# Reading a nanobody interface on a DUF6883 domain

A single tyrosine, held out on a loop between strands, gives this site its character: a broad aromatic face with lysines and arginines scattered around it. The target is a DUF6883 domain-containing protein from the Microgenomates group, and the binder is a nanobody. The structures and binding effects described here are all computed predictions; none has been measured.

Target sequence: MYYVVGMKLPNGEVALVSTKKIKNYLLSIEHPVGKLKAKFFNTTGFSQKDAKKLEQLLLKIAAENELTEITSSEYGKKYIIEGTIKSSKGKSVRIQTIWIVETGKTRPRFITAYPV

Starting nanobody sequence: QVQLVESGGGSVQAGGSLRLSCVASGDTSRIKVMGWFRQAPGKEREGVAALDTGDGTTYYADSVKGRFTVSLDNAKNTVYLQMNSLKPEDTALYYCAAERHGTLIGDEPAAYDYWGQGTQVTVSA

Modelled complex:
Amino acid sequence: MYYVVGMKLPNGEVALVSTKKIKNYLLSIEHPVGKLKAKFFNTTGFSQKDAKKLEQLLLKIAAENELTEITSSEYGKKYIIEGTIKSSKGKSVRIQTIWIVETGKTRPRFITAYPV
Amino acid sequence: QVQLVESGGGSVQAGGSLRLSCVASGDTSRIKVMGWFRQAPGKEREGVAALDTGDGTTYYADSVKGRFTVSLDNAKNTVYLQMNSLKPEDTALYYCAAERHGTLIGDEPAAYDYWGQGTQVTVSA
């Protein structure tokens, strides 16, 4: 486990989040791999129609929150960031978000999120 | 510290079968996903199959669906890749990989935290 005190995601203000990934993977109860994550987000008040809203919350986490962990390989870096999101129903939940910067790239890309 | 050691590679004729093993040692309690990648000469490393160690969810690349099966023996900290109906296109160095955050994507090498040294699979026509 690698812990980085006080450090934010490099280039977090220009992080990439695929709205398609959020809608079709993270918030889709029919996705074969993502369905358990989708059930979690649905319980907290996010459905597929909320994909853009969740995207903005994830981008805010990427830009503003401190890292909890970094790992590195020859393929790039993986950044773990915890944050709190609040749905339109007012329920606040803590999530862990995963971001990657591939070797040779500079902008972090959102991979997935799940409950802490 | 996690170490991954692959075994079971070899040469077979097309249509044959092989079973790869990957033994994990060290701080294995933190492993959330185990998976298999492969790399043919001149190509990028690609995801083959992966398994979530907690709930058993699996991922397979389209090119291997129906032919390959990934499984886990928790008691031995060992993940297996059963490869059936092998084709010359499956010839590659096969790597075991492990991940600590529950990122079951399969085709994102940068998401994996630990890697083995690889075991060669050669499929002749």

Residues are numbered sequentially along each chain. The tyrosine is target Tyr75. In the starting model, binder Arg45 and Trp115 from the framework and Pro109 and Ala110 from CDR3 all lie against it. Nearby, target Lys78 pairs with binder Glu99 and Asp113, while target Glu69 pairs with binder Arg100. Each round below changes the best design so far.

## Round 1: T57S/G102S/Y112G/D113N

Q: In CDR2, Thr57 only brushes target Pro32 and Val33. In CDR3, Gly102 sits near target Lys37 and Tyr114, Tyr112 grazes Ser73, and Asp113 hydrogen-bonds to Thr71 and forms a salt bridge with Lys78. What happens when all four change?

A: The set is strongly disfavored by the calculation, and the starting design stays the best. The model no longer places the binder with confidence, so there are no new contacts to read. D113N removes the negative charge facing Lys78, a plausible cause, but the four mutations cannot be separated.

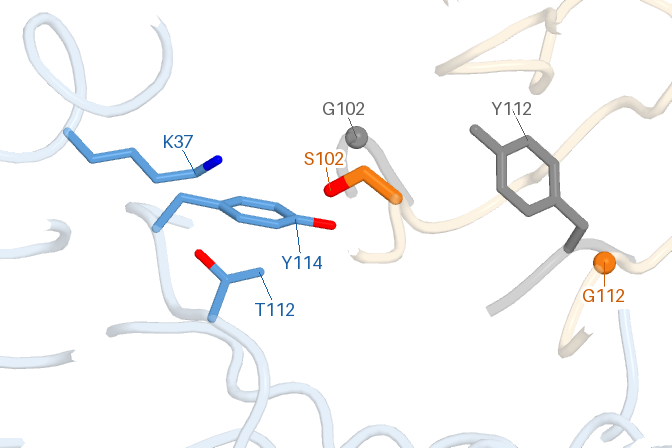
G102S and Y112G near target Lys37, Thr112 and Tyr114, laid onto the earlier design's pose, with old side chains gray, new ones orange and target residues blue. Throughout, dashed lines are the polar contacts of just the one model drawn; some don't hold up in repeat predictions, and the text doesn't count them.

## Round 2: L104M/E108G

Q: Both positions are in CDR3. Leu104 packs against target Val33. Glu108 forms a salt bridge with target Arg109 but also sits close to the like-charged Glu102 of the target. Does the pair help?

A: It is favored by the calculation and becomes the best design so far. The pose shifts, and Met104 now packs on target Lys21, Tyr25, His31 and Val33, while Gly108 has no steady contact. Binder Glu99 loses its salt bridge with Lys78. Methionine's longer, flexible chain probably helps it reach more surface, though the effect of E108G is not isolated.

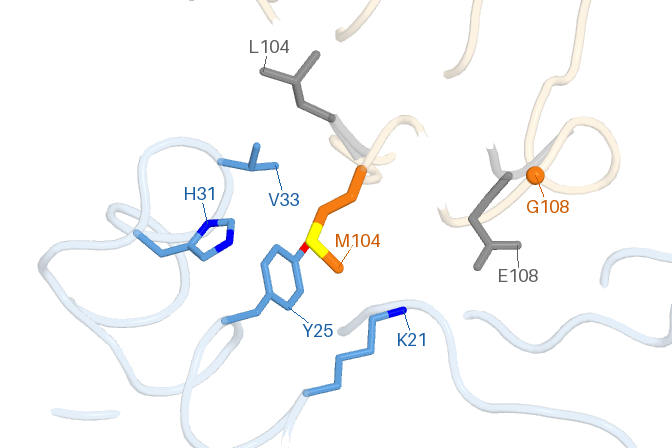
L104M and E108G with target Lys21, Tyr25, His31 and Val33, the old binder laid onto the new pose.

## Round 3: P109A

Q: Pro109, in CDR3, packs on target Tyr75. Can a plain alanine do the same job?

A: The mutation is strongly disfavored by the calculation, so Pro109 stays. Yet Ala109 still packs on Tyr75, and the backbone of binder Ala111 even gains a hydrogen bond to Lys78. Elsewhere, binder His101 loses its hydrogen bond to Tyr114 and Met104 loses Lys21. These contacts don't fully explain so large a drop.

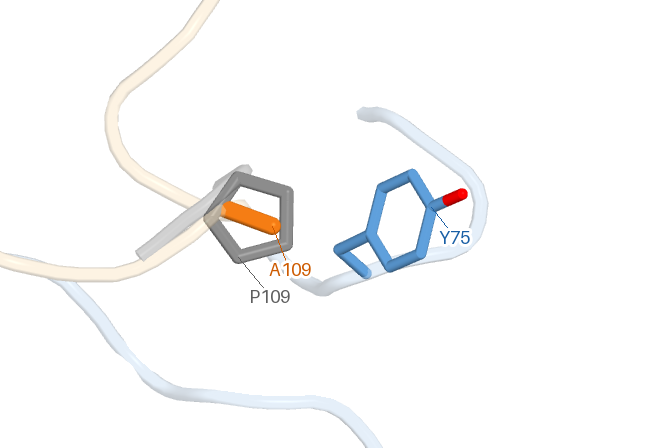
P109A beside target Tyr75.

## Round 4: R100I/G102E/T103I/P109V

Q: Four CDR3 residues change together. Arg100 pairs with target Glu69 while lying close to Lys78, the backbone of Gly102 hydrogen-bonds to Tyr25 and Lys37, Thr103 packs on Ile111, and Pro109 packs on Tyr75. Does the interface survive?

A: Strongly disfavored by the calculation, the set is dropped and the best design so far is unchanged. No reliable pose remains. Isoleucine cannot replace arginine's charge opposite Glu69, which may contribute, but any of the four could be responsible.

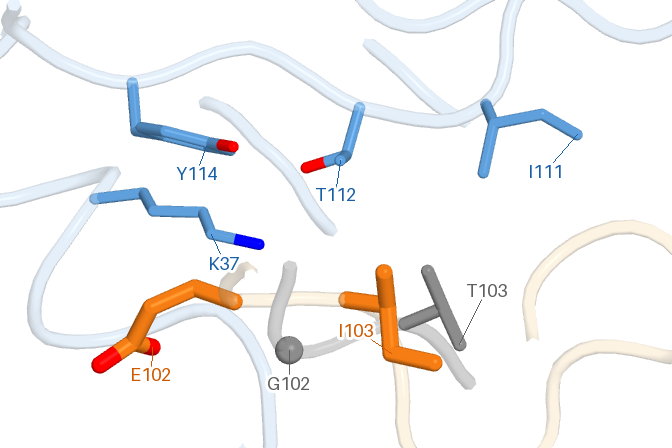
G102E and T103I near target Lys37, Ile111, Thr112 and Tyr114, laid onto the earlier design's pose.

## Round 5: M104D/A110S

Q: In CDR3, Met104 packs on target Lys21, Tyr25, His31 and Val33, and Ala110 packs on Tyr75 and Ile100. What if both become more polar?

A: The calculation strongly disfavors the pair, and neither mutation is kept. Asp104 holds on only to Tyr25. Ser110 stays on Tyr75 and gains a hydrogen bond to target Glu102, but no longer packs on Ile100. A short, charged aspartate is likely a poor substitute for methionine beside Val33, though the two effects are mixed.

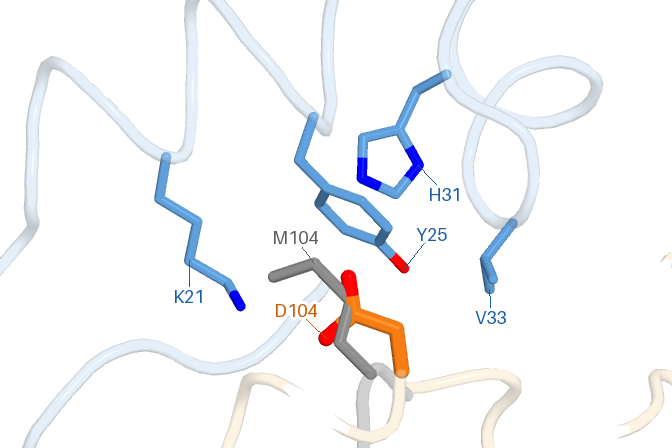
M104D with target Lys21, Tyr25, His31 and Val33.

## Round 6: D55S/H101Y/D107S/A110V

Q: Asp55, in CDR2, forms a salt bridge with target Lys35. In CDR3, His101 hydrogen-bonds to Lys37, Lys78 and Tyr114 and packs on Lys78, Ile80, Ile98 and Tyr114; Asp107 pairs with Lys21 and also meets Arg109 and Ile111; Ala110 packs on Tyr75 and Ile100. Can all four be exchanged?

A: This combination is strongly disfavored by the calculation, leaving the best design so far as it was. The binder loses its confident placement. Two acids facing lysines disappear at once, a likely cost, but the blame cannot be divided among the mutations.

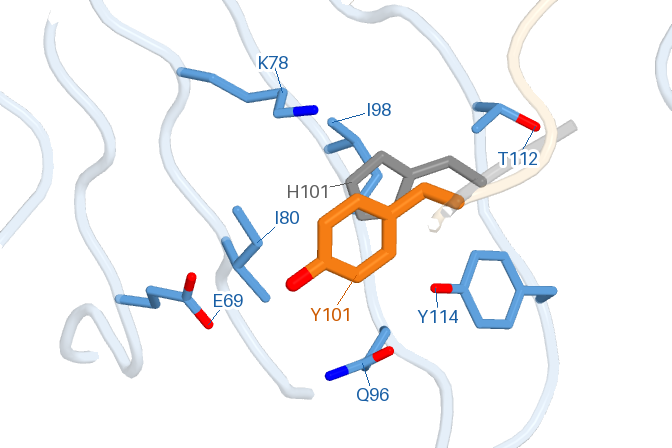
H101Y with target Glu69, Lys78, Ile80, Gln96, Ile98, Thr112 and Tyr114.

## Round 7: G102R

Q: Gly102, in CDR3, has no side chain to offer; its backbone hydrogen-bonds to target Tyr25 and Lys37. What does a long, positively charged residue do here?

A: The mutation is favored by the calculation and is carried forward. The pose shifts. Arg102 keeps a backbone hydrogen bond to Lys37, adds one to Tyr114, and packs on Tyr114. Binder His101 regains a hydrogen bond to Glu69, and the backbone of Ala111 bonds to Lys78. The added side-chain surface against Tyr114 is a likely reason for the gain.

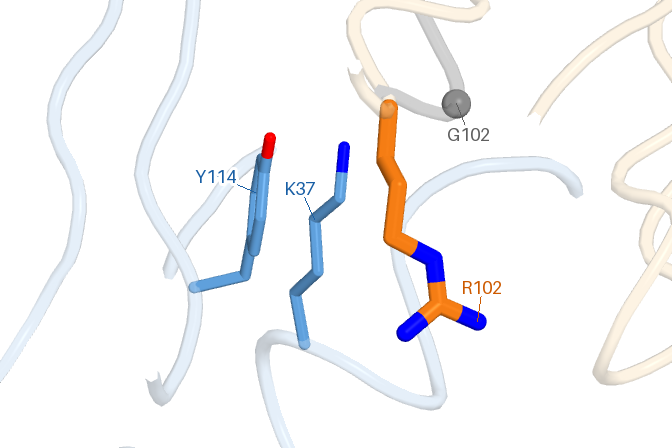
G102R with target Lys37 and Tyr114.

## Round 8: T103I

Q: Thr103, in CDR3, packs on target Ile111. Would a larger, fully hydrophobic side chain suit this neighbor better?

A: It is disfavored by the calculation, plainly though not severely, and Thr103 remains. In a shifted pose, Ile103 only grazes Lys37, Ile98, Thr112 and Tyr114. Binder Arg45 gains a salt bridge with Glu74, while His101 loses its contacts with Lys78. Isoleucine's extra bulk may fit poorly, but the contacts alone do not settle it.

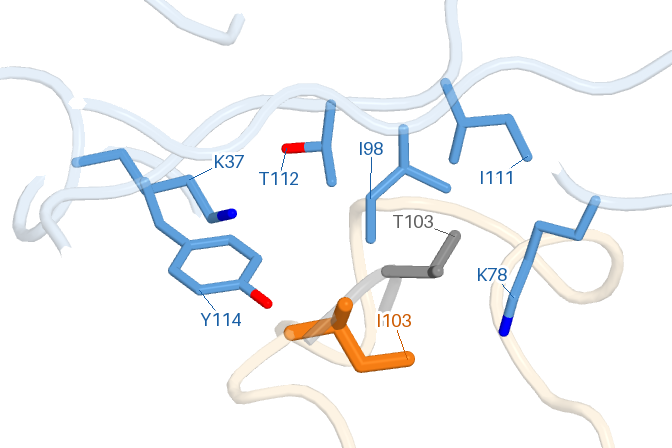
T103I with target Lys37, Lys78, Ile98, Ile111, Thr112 and Tyr114.

## Round 9: P109A/A110S

Q: These CDR3 neighbors both pack on target Tyr75, and Ala110 also touches Ile100. Do two small replacements work together?

A: The pair is strongly disfavored by the calculation and goes no further. Both new residues still pack on Tyr75, but Ser110 loses Ile100. Serine's polar group may be less at home beside that hydrophobic residue, although P109A contributes an unknown share.

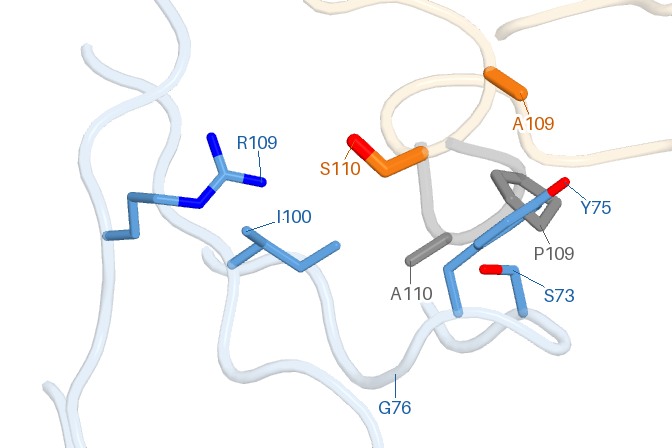
P109A and A110S with target Ser73, Tyr75, Gly76, Ile100 and Arg109.

## Round 10: T57W/A110I

Q: Thr57, in CDR2, lightly touches target Pro32, Val33 and Leu36; Ala110, in CDR3, packs on Tyr75 and Ile100. Does more hydrophobic bulk at both places pay off?

A: No: the calculation strongly disfavors it, and the best design so far stands. Trp57 does pack on Pro32, and Ile110 spreads over Tyr75, Gly76, Ile100 and Glu102. Meanwhile, binder His101 loses its hydrogen bonds to Glu69 and Lys78. The added bulk may disturb the fit nearby, though which mutation matters more is unclear.

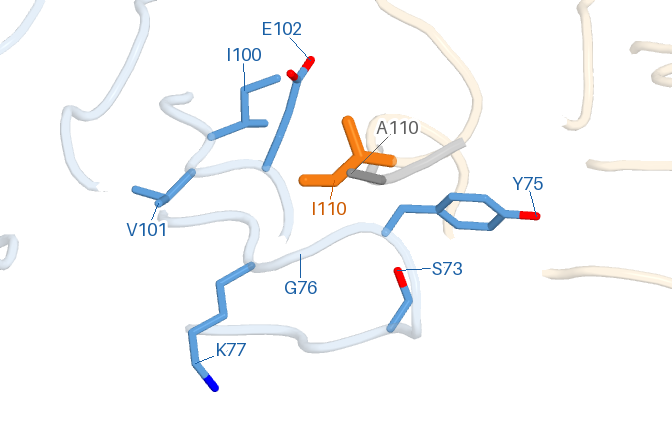
A110I with target Ser73, Tyr75, Gly76, Lys77, Ile100, Val101 and Glu102.

## Round 11: T57S/R100G/R102K/D107T

Q: Thr57 is a light CDR2 contact with target Pro32, Val33 and Leu36. In CDR3, Arg100 pairs with Glu69, Arg102 packs on Tyr114 and uses its backbone to bond to Lys37 and Tyr114, and Asp107 currently has no steady contact. What does this mixed set do?

A: Strongly disfavored by the calculation, it is set aside. The predicted complex loses its confident pose. Glycine at 100 leaves Glu69 without its positive partner, a reasonable suspect, but the other three changes cloud the reading.

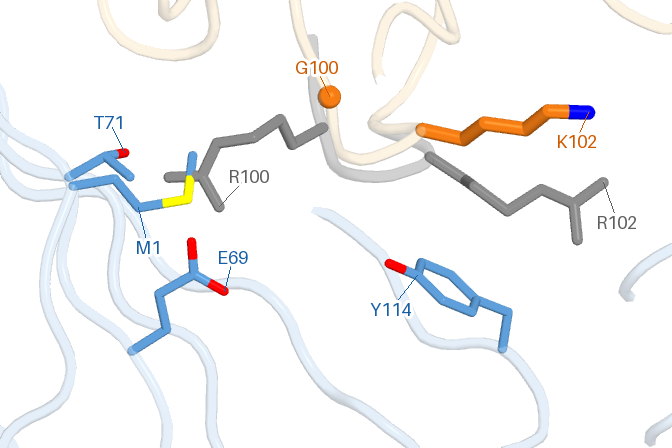
R100G and R102K with target Met1, Glu69, Thr71 and Tyr114.

## Round 12: T57L/H101V

Q: Thr57 again makes only its light CDR2 contacts with target Pro32, Val33 and Leu36. His101, in CDR3, hydrogen-bonds to Glu69 and Lys78 and packs on Lys78, Ile80 and Ile98. Is a hydrophobic side chain enough at 101?

A: The pair is strongly disfavored by the calculation, and both original residues stay. No confident pose survives. Valine's side chain cannot form histidine's hydrogen bonds, which probably hurts, but T57L is not ruled out as a cause.

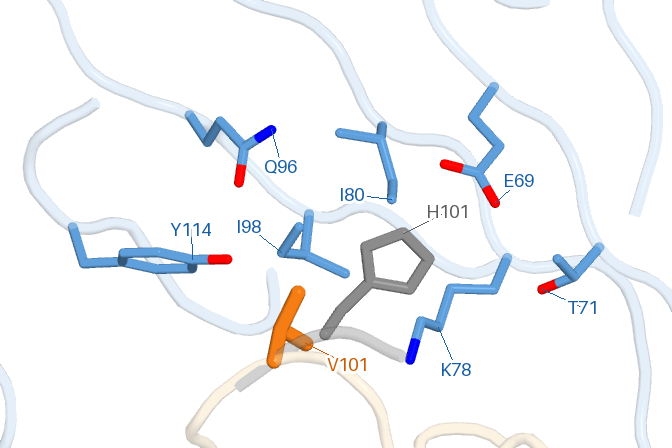
H101V with target Glu69, Thr71, Lys78, Ile80, Gln96, Ile98 and Tyr114.

## Round 13: T57I/R102S

Q: Thr57, in CDR2, grazes target Pro32, Val33 and Leu36. Arg102, in CDR3, packs on Tyr114, with backbone hydrogen bonds to Lys37 and Tyr114. What if 102 becomes short again?

A: This pair, too, is strongly disfavored by the calculation, so Arg102 is retained. Ser102 keeps the backbone bond to Lys37 but loses Tyr114 entirely; Ile57 merely skims Pro32 and Lys35. Serine is probably too small to cover Tyr114, with T57I as a second possible cost.

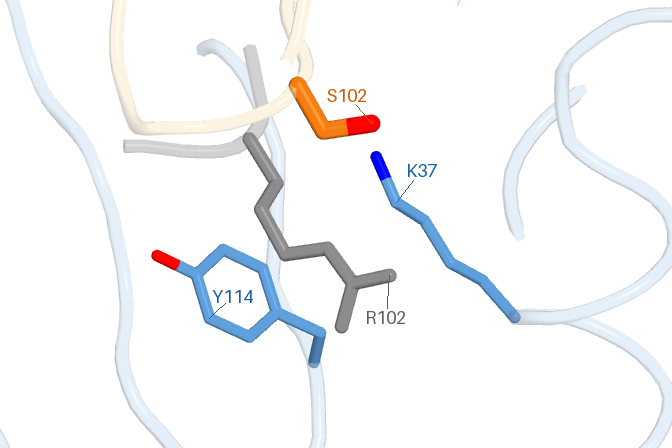
R102S with target Lys37 and Tyr114.

## Round 14: A111E

Q: Ala111, in CDR3, hydrogen-bonds to target Lys78 through its backbone. Could a glutamate add a useful negative charge?

A: The mutation is strongly disfavored by the calculation, and Ala111 stays. The model loses confidence in the binder's placement. Despite the attraction expected between glutamate and lysine, the much larger side chain likely does not fit here.

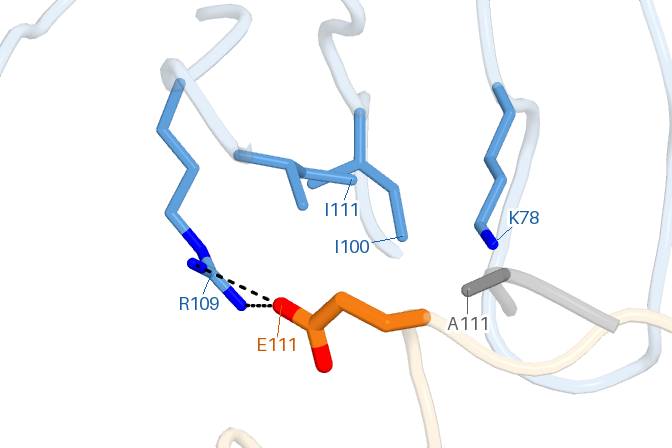
A111E with target Lys78, Ile100, Arg109 and Ile111.

## Round 15: A110M

Q: Ala110, in CDR3, packs on target Tyr75 and Ile100. What does a long, flexible hydrophobic residue do when tried alone?

A: It is strongly disfavored by the calculation and is not carried forward. Met110 keeps Tyr75 and Ile100 and adds Glu102, but the pose shifts and binder His101 loses its contacts with Lys78. The extra size is the likely problem: touching more of the target does not guarantee a better predicted result.

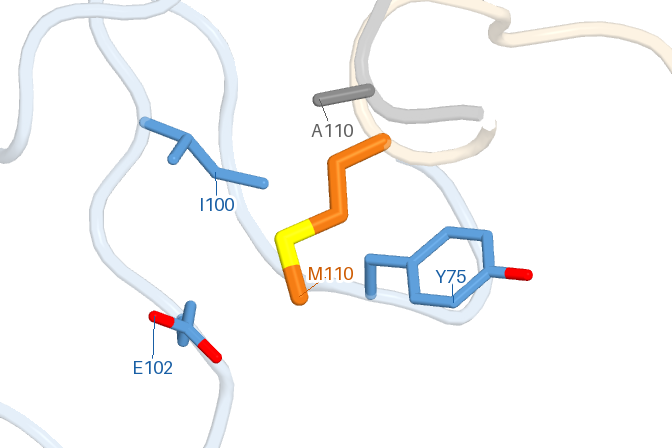
A110M with target Tyr75, Ile100 and Glu102, the old binder laid onto the new pose.

## Round 16: T103D

Q: Thr103, in CDR3, packs on target Ile111. Lysines are nearby, so would a negative charge serve?

A: The change is strongly disfavored by the calculation, and threonine remains. The confident pose disappears. A charged group beside hydrophobic Ile111 is probably unfavorable, and the nearby lysines evidently do not compensate in the model.

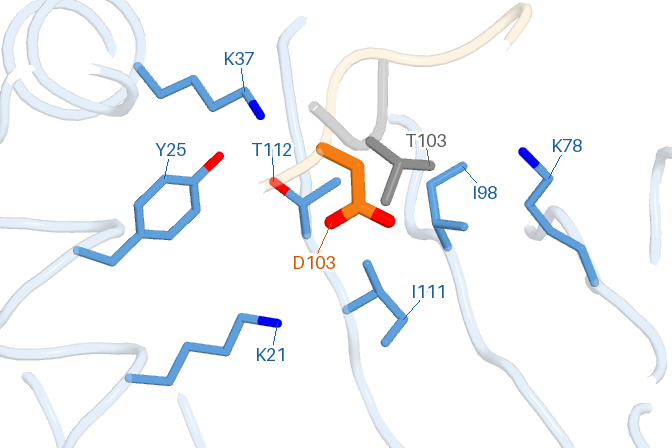
T103D with target Lys21, Tyr25, Lys37, Lys78, Ile98, Ile111 and Thr112.

## Round 17: D107Y

Q: Asp107, in CDR3, has no steady target contact in the best design so far. Does a large aromatic ring find something to hold?

A: It does, yet the mutation is neither favored nor disfavored by the calculation, and Asp107 is kept. Tyr107 packs on target Lys21 and Ile111, and binder Arg30 gains a salt bridge with Glu69. The contacts do not show why these additions bring no predicted gain.

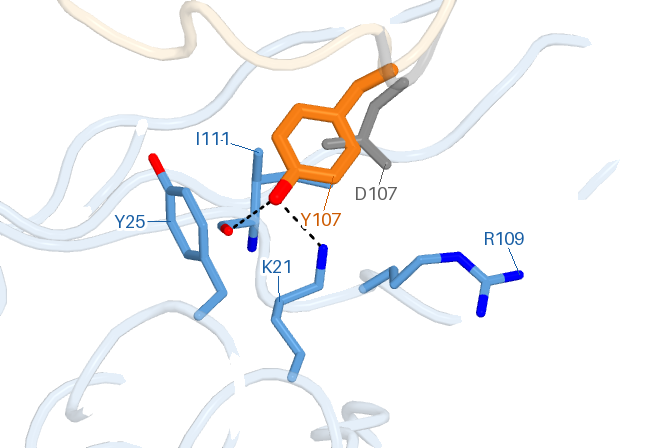
D107Y with target Lys21, Tyr25, Arg109 and Ile111.

## Round 18: V33A/E99D/T103V/P109A

Q: Binder Val33, in CDR1, has no steady target contact. In CDR3, Glu99 barely reaches Lys78, Thr103 packs on Ile111, and Pro109 packs on Tyr75. What do four modest trims do together?

A: The set is favored by the calculation and becomes the best design so far. Asp99 forms a salt bridge with Lys78, Ala109 keeps Tyr75, and Val103 lightly touches Ile98 and Thr112. The pose shifts, giving binder Arg45 a salt bridge with Glu74, while His101 loses Lys78. The restored charge pair at 99 may help, but no single mutation can take the credit.

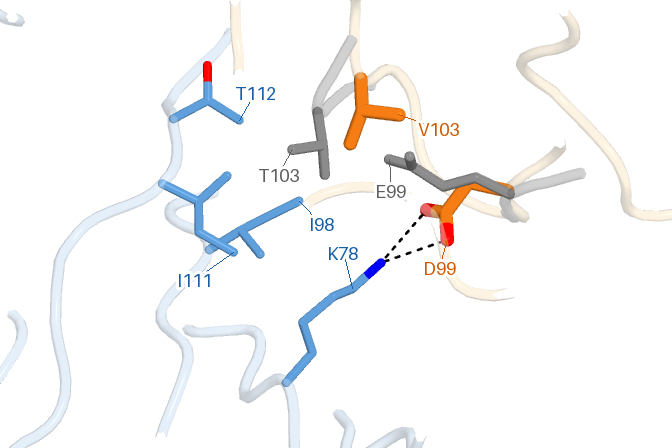
E99D and T103V with target Lys78, Ile98, Ile111 and Thr112.

## The final design

The Round 18 design is the overall best, strongly favored by the calculation over the starting nanobody. It carries V33A, E99D, G102R, T103V, L104M, E108G and P109A.

Final nanobody sequence: QVQLVESGGGSVQAGGSLRLSCVASGDTSRIKAMGWFRQAPGKEREGVAALDTGDGTTYYADSVKGRFTVSLDNAKNTVYLQMNSLKPEDTALYYCAADRHRVMIGDGAAAYDYWGQGTQVTVSA

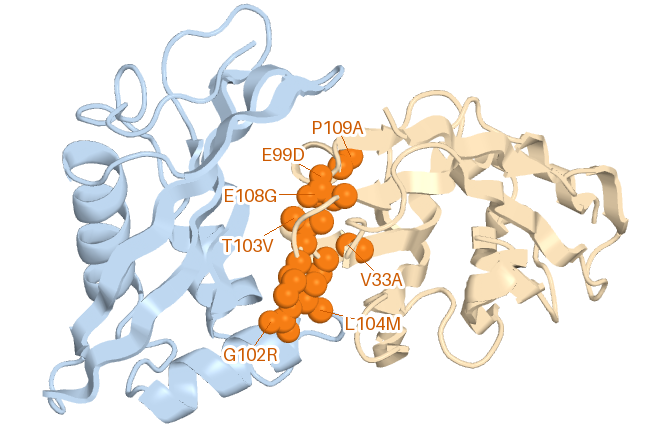
The whole final complex, with the target pale blue, the binder pale orange and the side chains that differ from the start shown as orange spheres.

## What this target wants from a binder

The predictions favor a compact surface around target Tyr75: binder Arg45 and Trp115 from the framework, with small residues at 109 and 110. Position 110 is best left as alanine; methionine alone is strongly disfavored, and serine, valine and isoleucine appear only in disfavored sets. Position 109 depends on its surroundings, since P109A fails alone but belongs to the final favored set.

Target Lys78 calls for acids at 99 and 113, although neither position was tested alone. Alanine at 111 should stay small. His101 bridges polar Glu69 and hydrophobic Ile80 and Ile98; tyrosine and valine there occur only in disfavored combinations. Arg102 covers Tyr114, and its gain over glycine is isolated.

Position 104 suits a flexible hydrophobic residue, which meets Val33, Leu36 and Lys37 in the final model. At 103, avoid aspartate and isoleucine; valine is tolerated within the final set. Asp107 is worth keeping: in the final model it pairs with Lys37, even though tyrosine scored level earlier. Changes at Thr57 never appear in a favored set, but they were never tested alone. Above all, the predictions favor matched charge and close fit over sheer bulk.